The surface covered by the binder on the twitching motility protein PilT from Lentisphaerota was formed by helices and their adjoining loops, with nonpolar side chains and exposed backbone lying among acidic and basic residues. The binder was a nanobody (VHH). All structures and binding outcomes described here came from computational prediction, and none was measured experimentally.

Target sequence: MKSIDTNILVRFLVGDDAAQAEIVRKTFERAERRGDSYFVCTAVVLELIWVLESVYELSGDEIRMSFEKMLQLPVLEFENRDIIAKLVESDRRHILDLPDLLIGLNAKIHGCDTTLTFDKKASGSTLFELLH

Starting nanobody: QVQLQESGGGLVQAGGSLKLSCTASGLTFSDYSMGWFRQIARKKREFVASISSVGGRPNYLDSVKGRFIISRDDAKNTLYLQMNSLKPEDTAVYYCAASQVFFARGIPENYGYWGQGTQVTVSS

Residues were numbered sequentially along each chain, without an antibody numbering scheme. In the starting model, the nanobody's CDR2 loop lay against target Glu62, Met65 and Lys69, while CDR3 covered the target segment from Phe12 to Asp16 and reached Arg25, Tyr56, Leu58, Glu62 and Lys69. A script chose the mutations, all of them in the nanobody. Each design was made from and compared with the parent sequence, meaning the best design up to that point.

## Design 1: p.Gly55Met

Predicted affinity rose sharply with p.Gly55Met. Binder Gly55, in CDR2, had only grazed target Met65, whereas the methionine rested against target Asp61, Glu62 and Met65. Binder Val54 also gained contact with target Glu62, although backbone-mediated hydrogen bonds from binder Arg57 to target Glu62 and from binder Arg105 to target Tyr56 were lost. The long, flexible side chain probably covered helical surface that glycine had left bare. This design became the parent sequence.

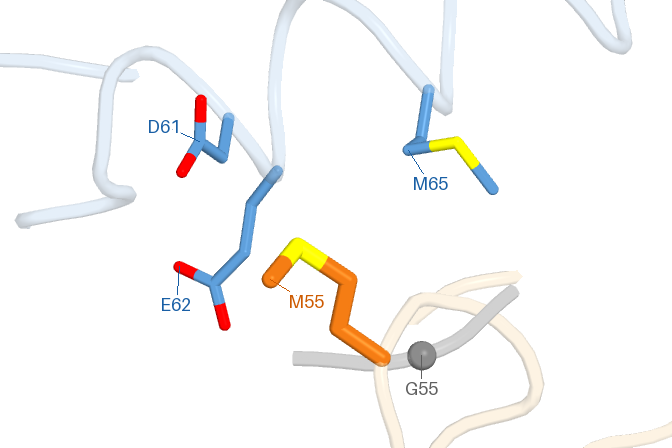
The p.Gly55Met site beside target Asp61, Glu62 and Met65, with the old residue in gray, the new side chain in orange and target residues in blue. Here and below, any dashes link polar atoms that lie close in one sampled model; the text goes by what most predictions agree on, which may be fewer bonds.

## Design 2: p.Phe102Ser and p.Asn110Tyr

The CDR3 pair p.Phe102Ser and p.Asn110Tyr was strongly disfavored by the calculation. In the parent sequence, binder Phe102 nestled among target Phe12, Leu13, Ser66, Lys69 and Met70, and binder Asn110 hydrogen-bonded to the backbone of target Gly15. The variant could not be placed reliably. Serine would probably leave the ring's site empty, and tyrosine might not reproduce the short amide's bond, but these effects were not separated.

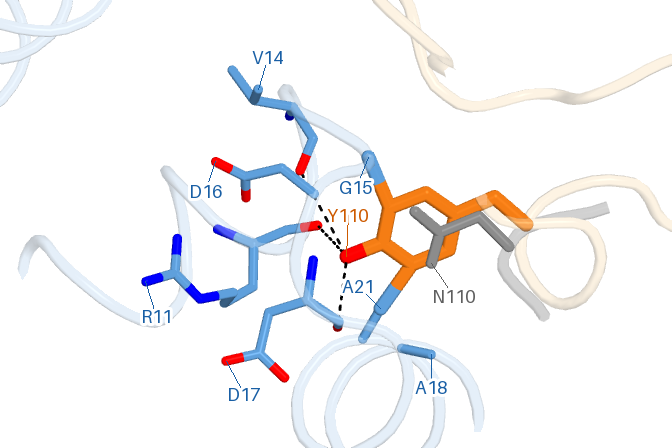
The p.Asn110Tyr site with target residues including Val14, Gly15, Asp16 and Ala18.

## Design 3: p.Val54Met

With p.Val54Met in CDR2, the nanobody was a much poorer predicted binder. Valine had touched target Glu62 and Lys69; methionine instead met Met65, Ser66 and Lys69. Binder Phe102 lost its own contact with target Ser66, suggesting that the longer side chain intruded on space used by CDR3.

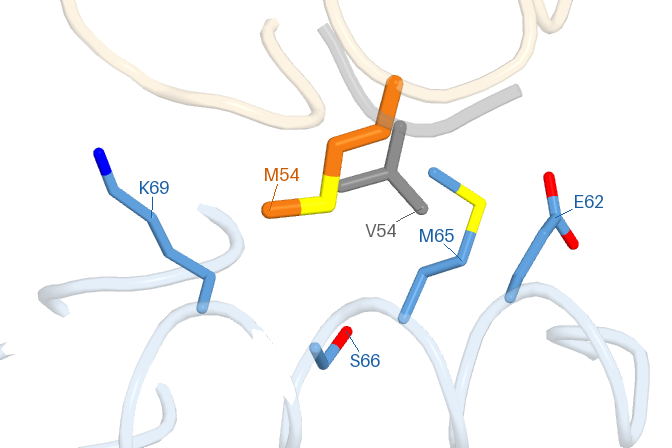
The p.Val54Met site with target Glu62, Met65, Ser66 and Lys69.

## Design 4: p.Ser30Tyr and p.Phe102Leu

Computed binding went down steeply when p.Ser30Tyr in CDR1 was combined with p.Phe102Leu. Binder Ser30 had formed a backbone hydrogen bond with target Lys69, which the tyrosine only brushed. Binder Leu102 kept the main-chain hydrogen bond to target Leu13 and contact with Leu13 and Lys69, but no longer reached Phe12, Ser66 or Met70. A new salt bridge between binder Asp31 and target Lys69 evidently did not compensate. Either mutation could have contributed.

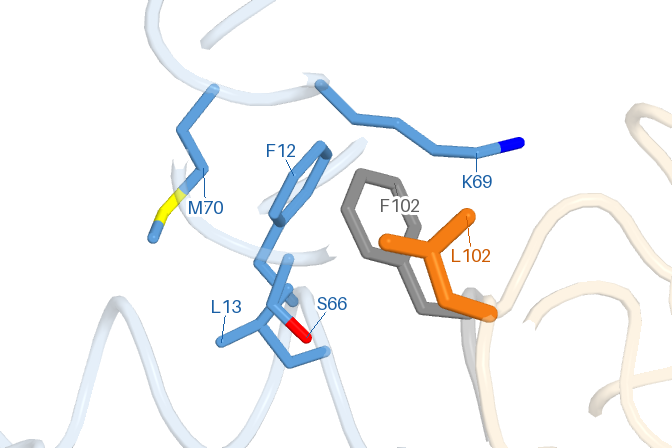
The p.Phe102Leu site with target Phe12, Leu13, Ser66, Lys69 and Met70.

## Design 5: p.Met55Gly and p.Ile107Pro

The predicted effect of p.Met55Gly with p.Ile107Pro was strongly negative. Binder Met55 had covered target Asp61, Glu62 and Met65, and CDR3 Ile107 had leaned on target Asp16; no dependable arrangement emerged for the variant. Undoing the mutation of design 1 could account for much of the loss, so the effect of the proline remained unknown.

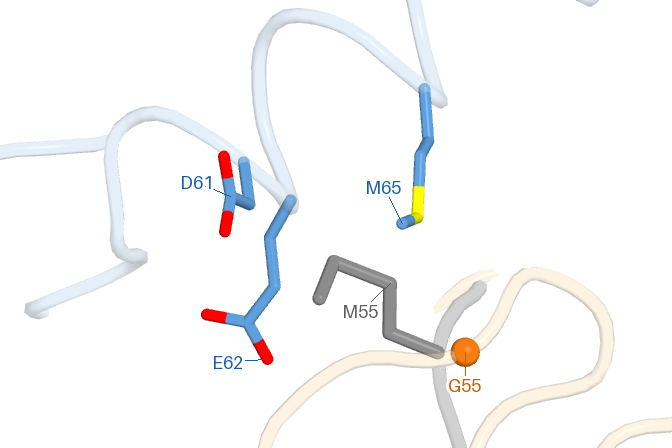
The p.Met55Gly site with target Asp61, Glu62 and Met65.

## Design 6: p.Arg57Met

Predicted affinity fell substantially with p.Arg57Met in CDR2. The arginine had lain against target Leu58 and formed a salt bridge with Glu62, whereas methionine merely touched Glu62. A long but neutral side chain thus seemed insufficient beside this acidic residue, probably because the charge pairing mattered.

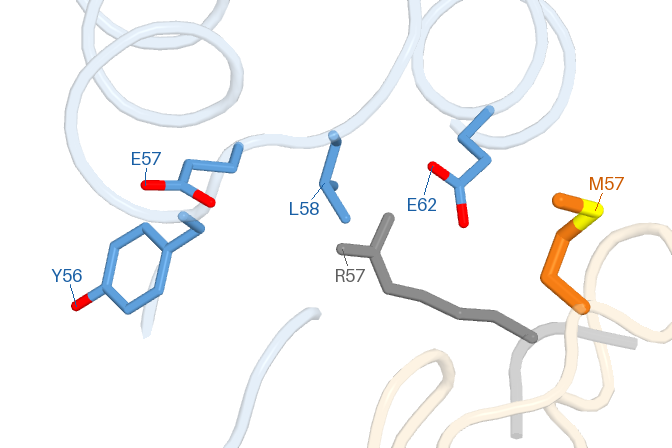
The p.Arg57Met site with target Tyr56, Glu57, Leu58 and Glu62.

## Design 7: p.Ser53Ile and p.Phe103His

Together, p.Ser53Ile in CDR2 and p.Phe103His in CDR3 gave a far poorer predicted binder. Binder Ser53 had made a backbone hydrogen bond with target Lys69. Binder Phe103 had paired its backbone with that of target Leu13 while resting against Leu58 and Glu62. The variant's placement was uncertain, so crowding by isoleucine and weaker nonpolar contact by histidine were both only possibilities.

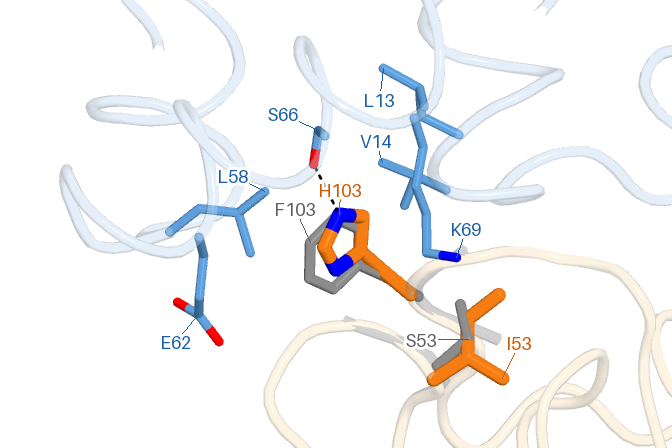
The p.Phe103His and p.Ser53Ile sites with target residues including Leu13, Leu58, Glu62 and Lys69.

## Design 8: p.Phe102Leu and p.Arg105Ile

The calculation heavily disfavored p.Phe102Leu paired with p.Arg105Ile. Binder Leu102 again fell short of target Phe12, Ser66 and Met70. Further along CDR3, binder Ile105 contacted target Asp16, replacing the arginine's marginal contact with target Tyr56. The resemblance to design 4 pointed toward loss of the aromatic ring, although the leucine was not tested alone.

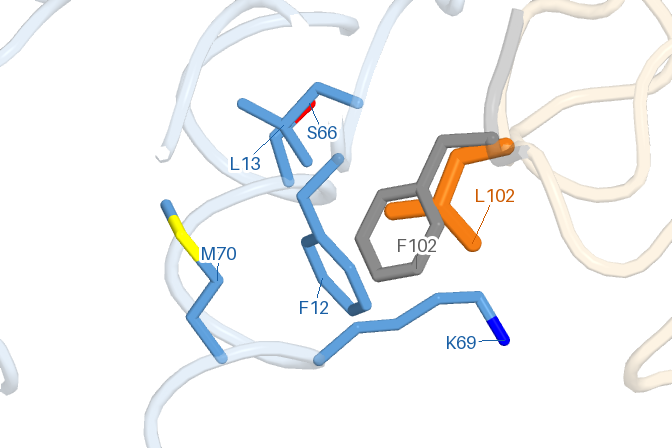
The p.Phe102Leu site among target Phe12, Leu13, Ser66, Lys69 and Met70.

## Design 9: p.Gln100Tyr and p.Phe102Leu

Combining p.Gln100Tyr with p.Phe102Leu in CDR3 sent computed binding far down. Binder Gln100 had skimmed target Arg25 and Glu29, and the tyrosine settled more fully against Arg25. The salt bridge between binder Asp31 and target Lys69 reappeared, but binder Leu102 showed the same reduced footprint as before. Any benefit from the tyrosine could therefore have been masked.

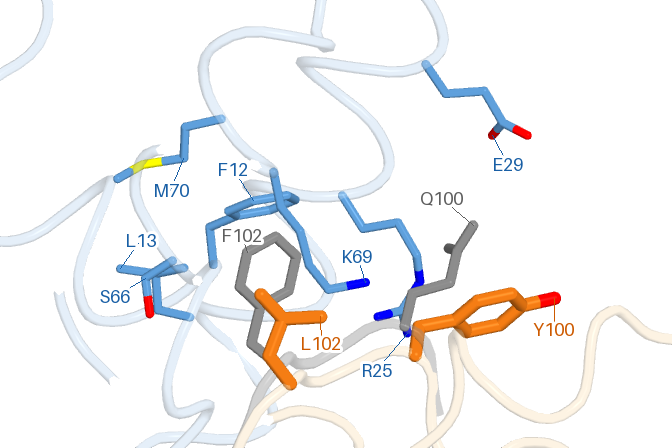
The p.Phe102Leu and p.Gln100Tyr sites with target residues including Phe12, Leu13, Arg25, Glu29 and Lys69.

## Design 10: p.Phe103Arg

On its own, p.Phe103Arg had a large negative predicted effect. The phenylalanine had sat against target Leu58 and Glu62, and without it the complex could not be modelled with confidence. Although arginine might in principle pair with target Glu62, the result suggested that this site was better served by a nonpolar ring.

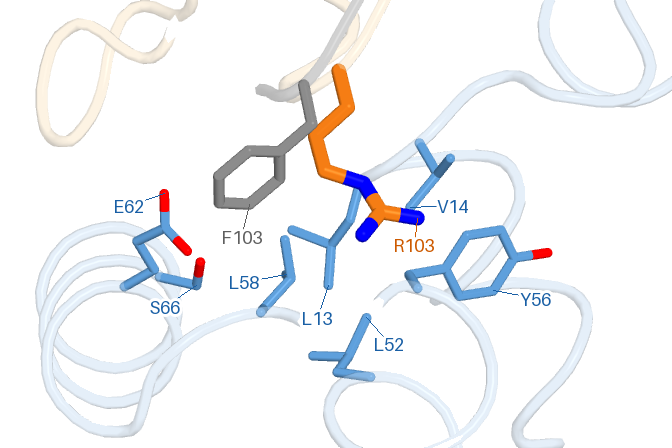
The p.Phe103Arg variant laid onto the pose of the parent sequence, with target residues including Leu13, Leu52, Tyr56, Leu58 and Glu62.

## Design 11: p.Phe103Gln and p.Glu109Asp

A large fall in predicted affinity followed p.Phe103Gln with p.Glu109Asp. No reliable binding geometry was obtained. Binder Glu109, in CDR3, had scarcely reached target Ala18, so replacing the ring beside target Leu58 with a polar amide was the likelier cause. That reading agreed with design 10, though it did not exclude a role for the aspartate.

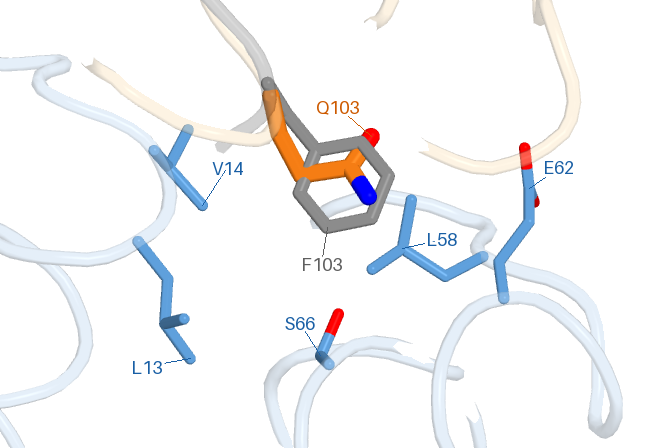
The p.Phe103Gln site with target Leu13, Val14, Leu58, Glu62 and Ser66.

## Design 12: p.Met55Pro

The mutation p.Met55Pro was disfavored by the calculation. Proline retained contact with target Met65 but not with Asp61 or Glu62. Elsewhere, binder Phe103 gained contact with target Leu13 and Ser66, and binder Arg105 recovered its hydrogen bond to the backbone of target Tyr56. As with glycine, insufficient reach was a plausible explanation, and proline may also have constrained CDR2.

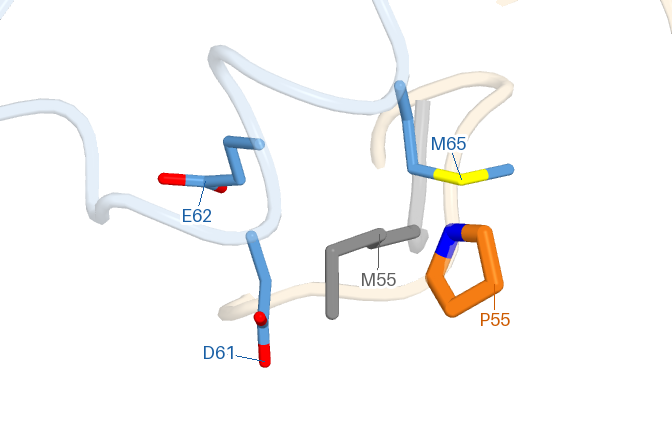
The p.Met55Pro site with target Asp61, Glu62 and Met65.

## Design 13: p.Phe102Glu

Computed binding went down with p.Phe102Glu. The glutamate preserved the backbone pairing with target Leu13, hydrogen-bonded to Ser66 and formed a salt bridge with Lys69, but gave up packing against Phe12, Leu13 and Met70. Binder Gln100 gained a hydrogen bond to target Arg25, and binder Phe103 gained contact with target Leu13 and Ser66. The new interactions may have partly offset the lost nonpolar contact, but the parent sequence remained that of design 1.

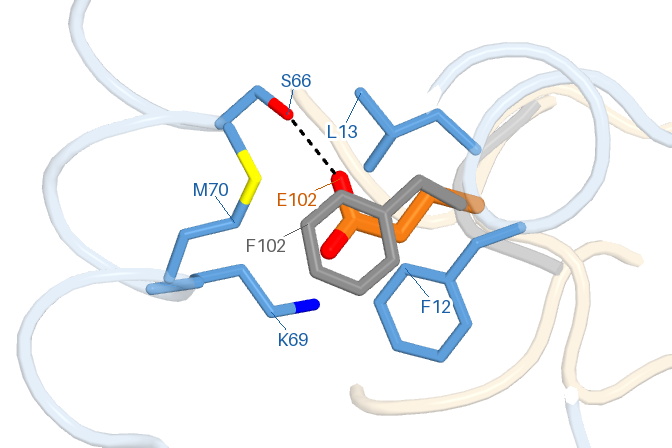
The p.Phe102Glu site with target Phe12, Leu13, Ser66, Lys69 and Met70.

## Design 14: p.Gln100Phe and p.Val101Leu

The adjacent CDR3 mutations p.Gln100Phe and p.Val101Leu produced a better predicted binder. Where glutamine had made only glancing contact, binder Phe100 lay against target Phe12, Ala21 and Arg25. Binder Leu101 kept the valine's contacts with target Val14 and Gly15 and extended to Phe12 and Leu13. Binder Asp31 gained a backbone hydrogen bond with target Lys69, while binder Asn110 lost its packing against target Gly15. The larger nonpolar side chains probably covered the patch around target Phe12 more completely, although neither could be credited alone. This design became the parent sequence.

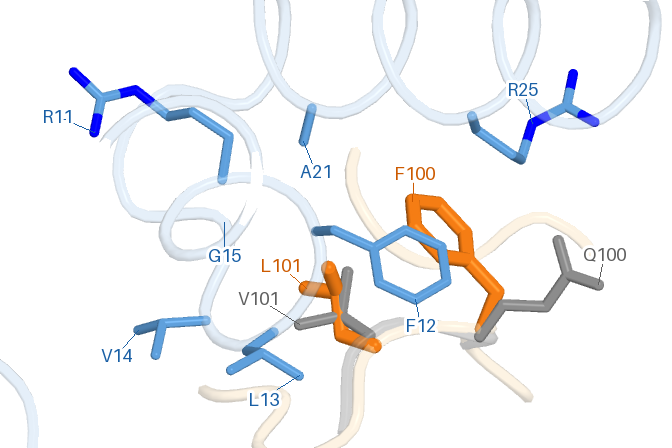
The p.Val101Leu and p.Gln100Phe sites with target residues including Phe12, Leu13, Val14, Ala21 and Arg25.

## Design 15: p.Pro58Thr and p.Ile107Asp

For p.Pro58Thr in CDR2 with p.Ile107Asp in CDR3, the predicted effect was positive. Neither residue at binder position 58 touched the target consistently. Binder Asp107 lost the isoleucine's contact with target Asp16 and only grazed Ala18, while binder Arg57 gained contact with target Leu58. Removing the neighboring proline may have let the arginine settle differently, but the contacts did not clearly explain the gain. Both mutations were carried into the parent sequence.

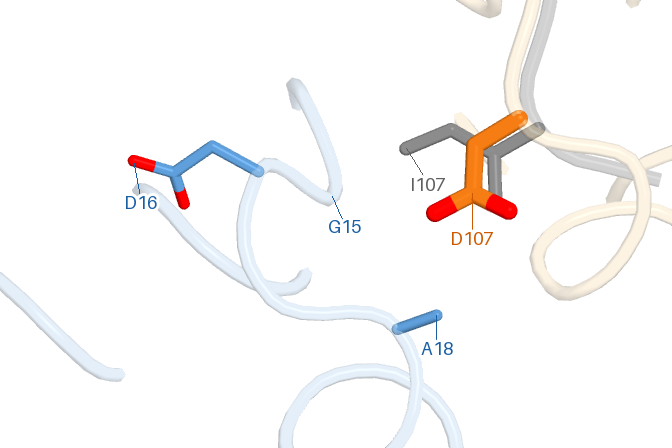
The p.Ile107Asp site with target Gly15, Asp16 and Ala18.

## Design 16: p.Asp107Arg and p.Asn110Glu

Predicted affinity fell steeply with p.Asp107Arg and p.Asn110Glu. Binder Arg107 hydrogen-bonded to the backbone of target Asp16, and binder Arg105 gained a salt bridge with the same residue. However, binder Glu110 only brushed target Gly15, losing the asparagine's hydrogen bond to that backbone and its contact with target Ala18. A glutamate carboxylate cannot donate a hydrogen bond as an amide can, which offered one explanation, though the mutations were not separated.

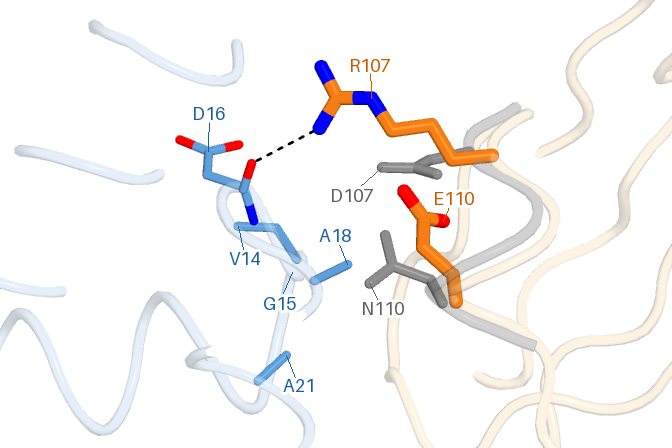
The p.Asn110Glu and p.Asp107Arg sites with target Val14, Gly15, Asp16, Ala18 and Ala21.

## Design 17: p.Arg57Phe and p.Phe102Ile

The design carrying p.Arg57Phe and p.Phe102Ile was strongly disfavored by the calculation. Its position on the target was unresolved. The mutations removed both the charge that had paired with target Glu62 and the ring that had reached target Phe12 and Met70. Designs 6 and 13 suggested that either loss could have contributed.

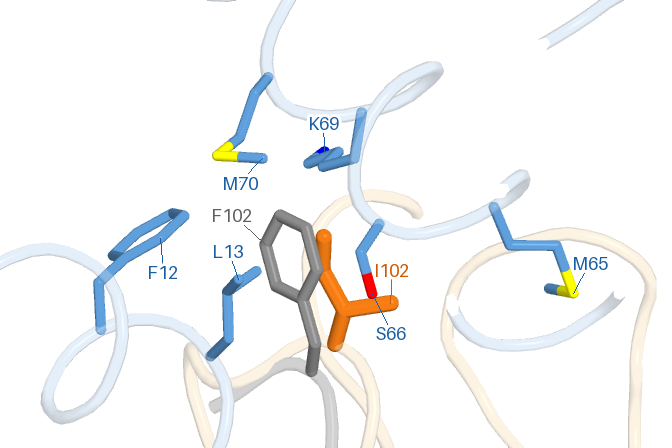
The p.Phe102Ile site with target Phe12, Leu13, Met65, Ser66, Lys69 and Met70.

## Final design and interface preferences

Design 15 was the best overall and a far better predicted binder than the starting nanobody. It carried p.Gly55Met, p.Pro58Thr, p.Gln100Phe, p.Val101Leu and p.Ile107Asp, and its interface was modelled with confidence.

Final sequence: QVQLQESGGGLVQAGGSLKLSCTASGLTFSDYSMGWFRQIARKKREFVASISSVMGRTNYLDSVKGRFIISRDDAKNTLYLQMNSLKPEDTAVYYCAASFLFFARGDPENYGYWGQGTQVTVSS

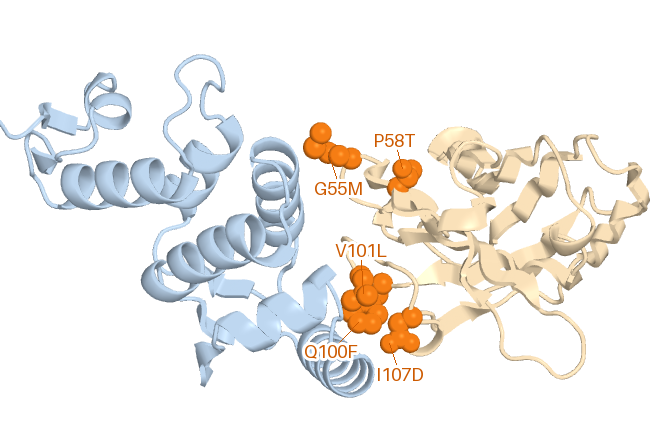
The whole final complex, with the target in pale blue, the binder in pale orange and the side chains that differ from the start as orange spheres.

The predictions favored a run of large nonpolar side chains at binder positions 100 to 103, with backbone hydrogen bonds to target Leu13. Binder Phe102 spanned target Phe12 and Met70, binder Phe103 covered target Leu58 and Glu62, and binder Phe100 and Leu101, favored as a pair, extended the coverage toward target Val14 and Arg25. In CDR2, the calculation preferred a compact valine at position 54, a long methionine at 55 and a positively charged arginine at 57 opposite target Glu62. Support for binder Asn110 as a hydrogen-bond partner of target Gly15 came only from paired mutations, and binder Thr58 and Asp107 were favored jointly for unclear reasons.

The predictions argued against replacing binder Phe102 or Phe103 with smaller or polar residues, lengthening position 54, shortening position 55 or neutralizing position 57. New salt bridges did not rescue predicted affinity in designs that also gave up established packing or hydrogen bonds.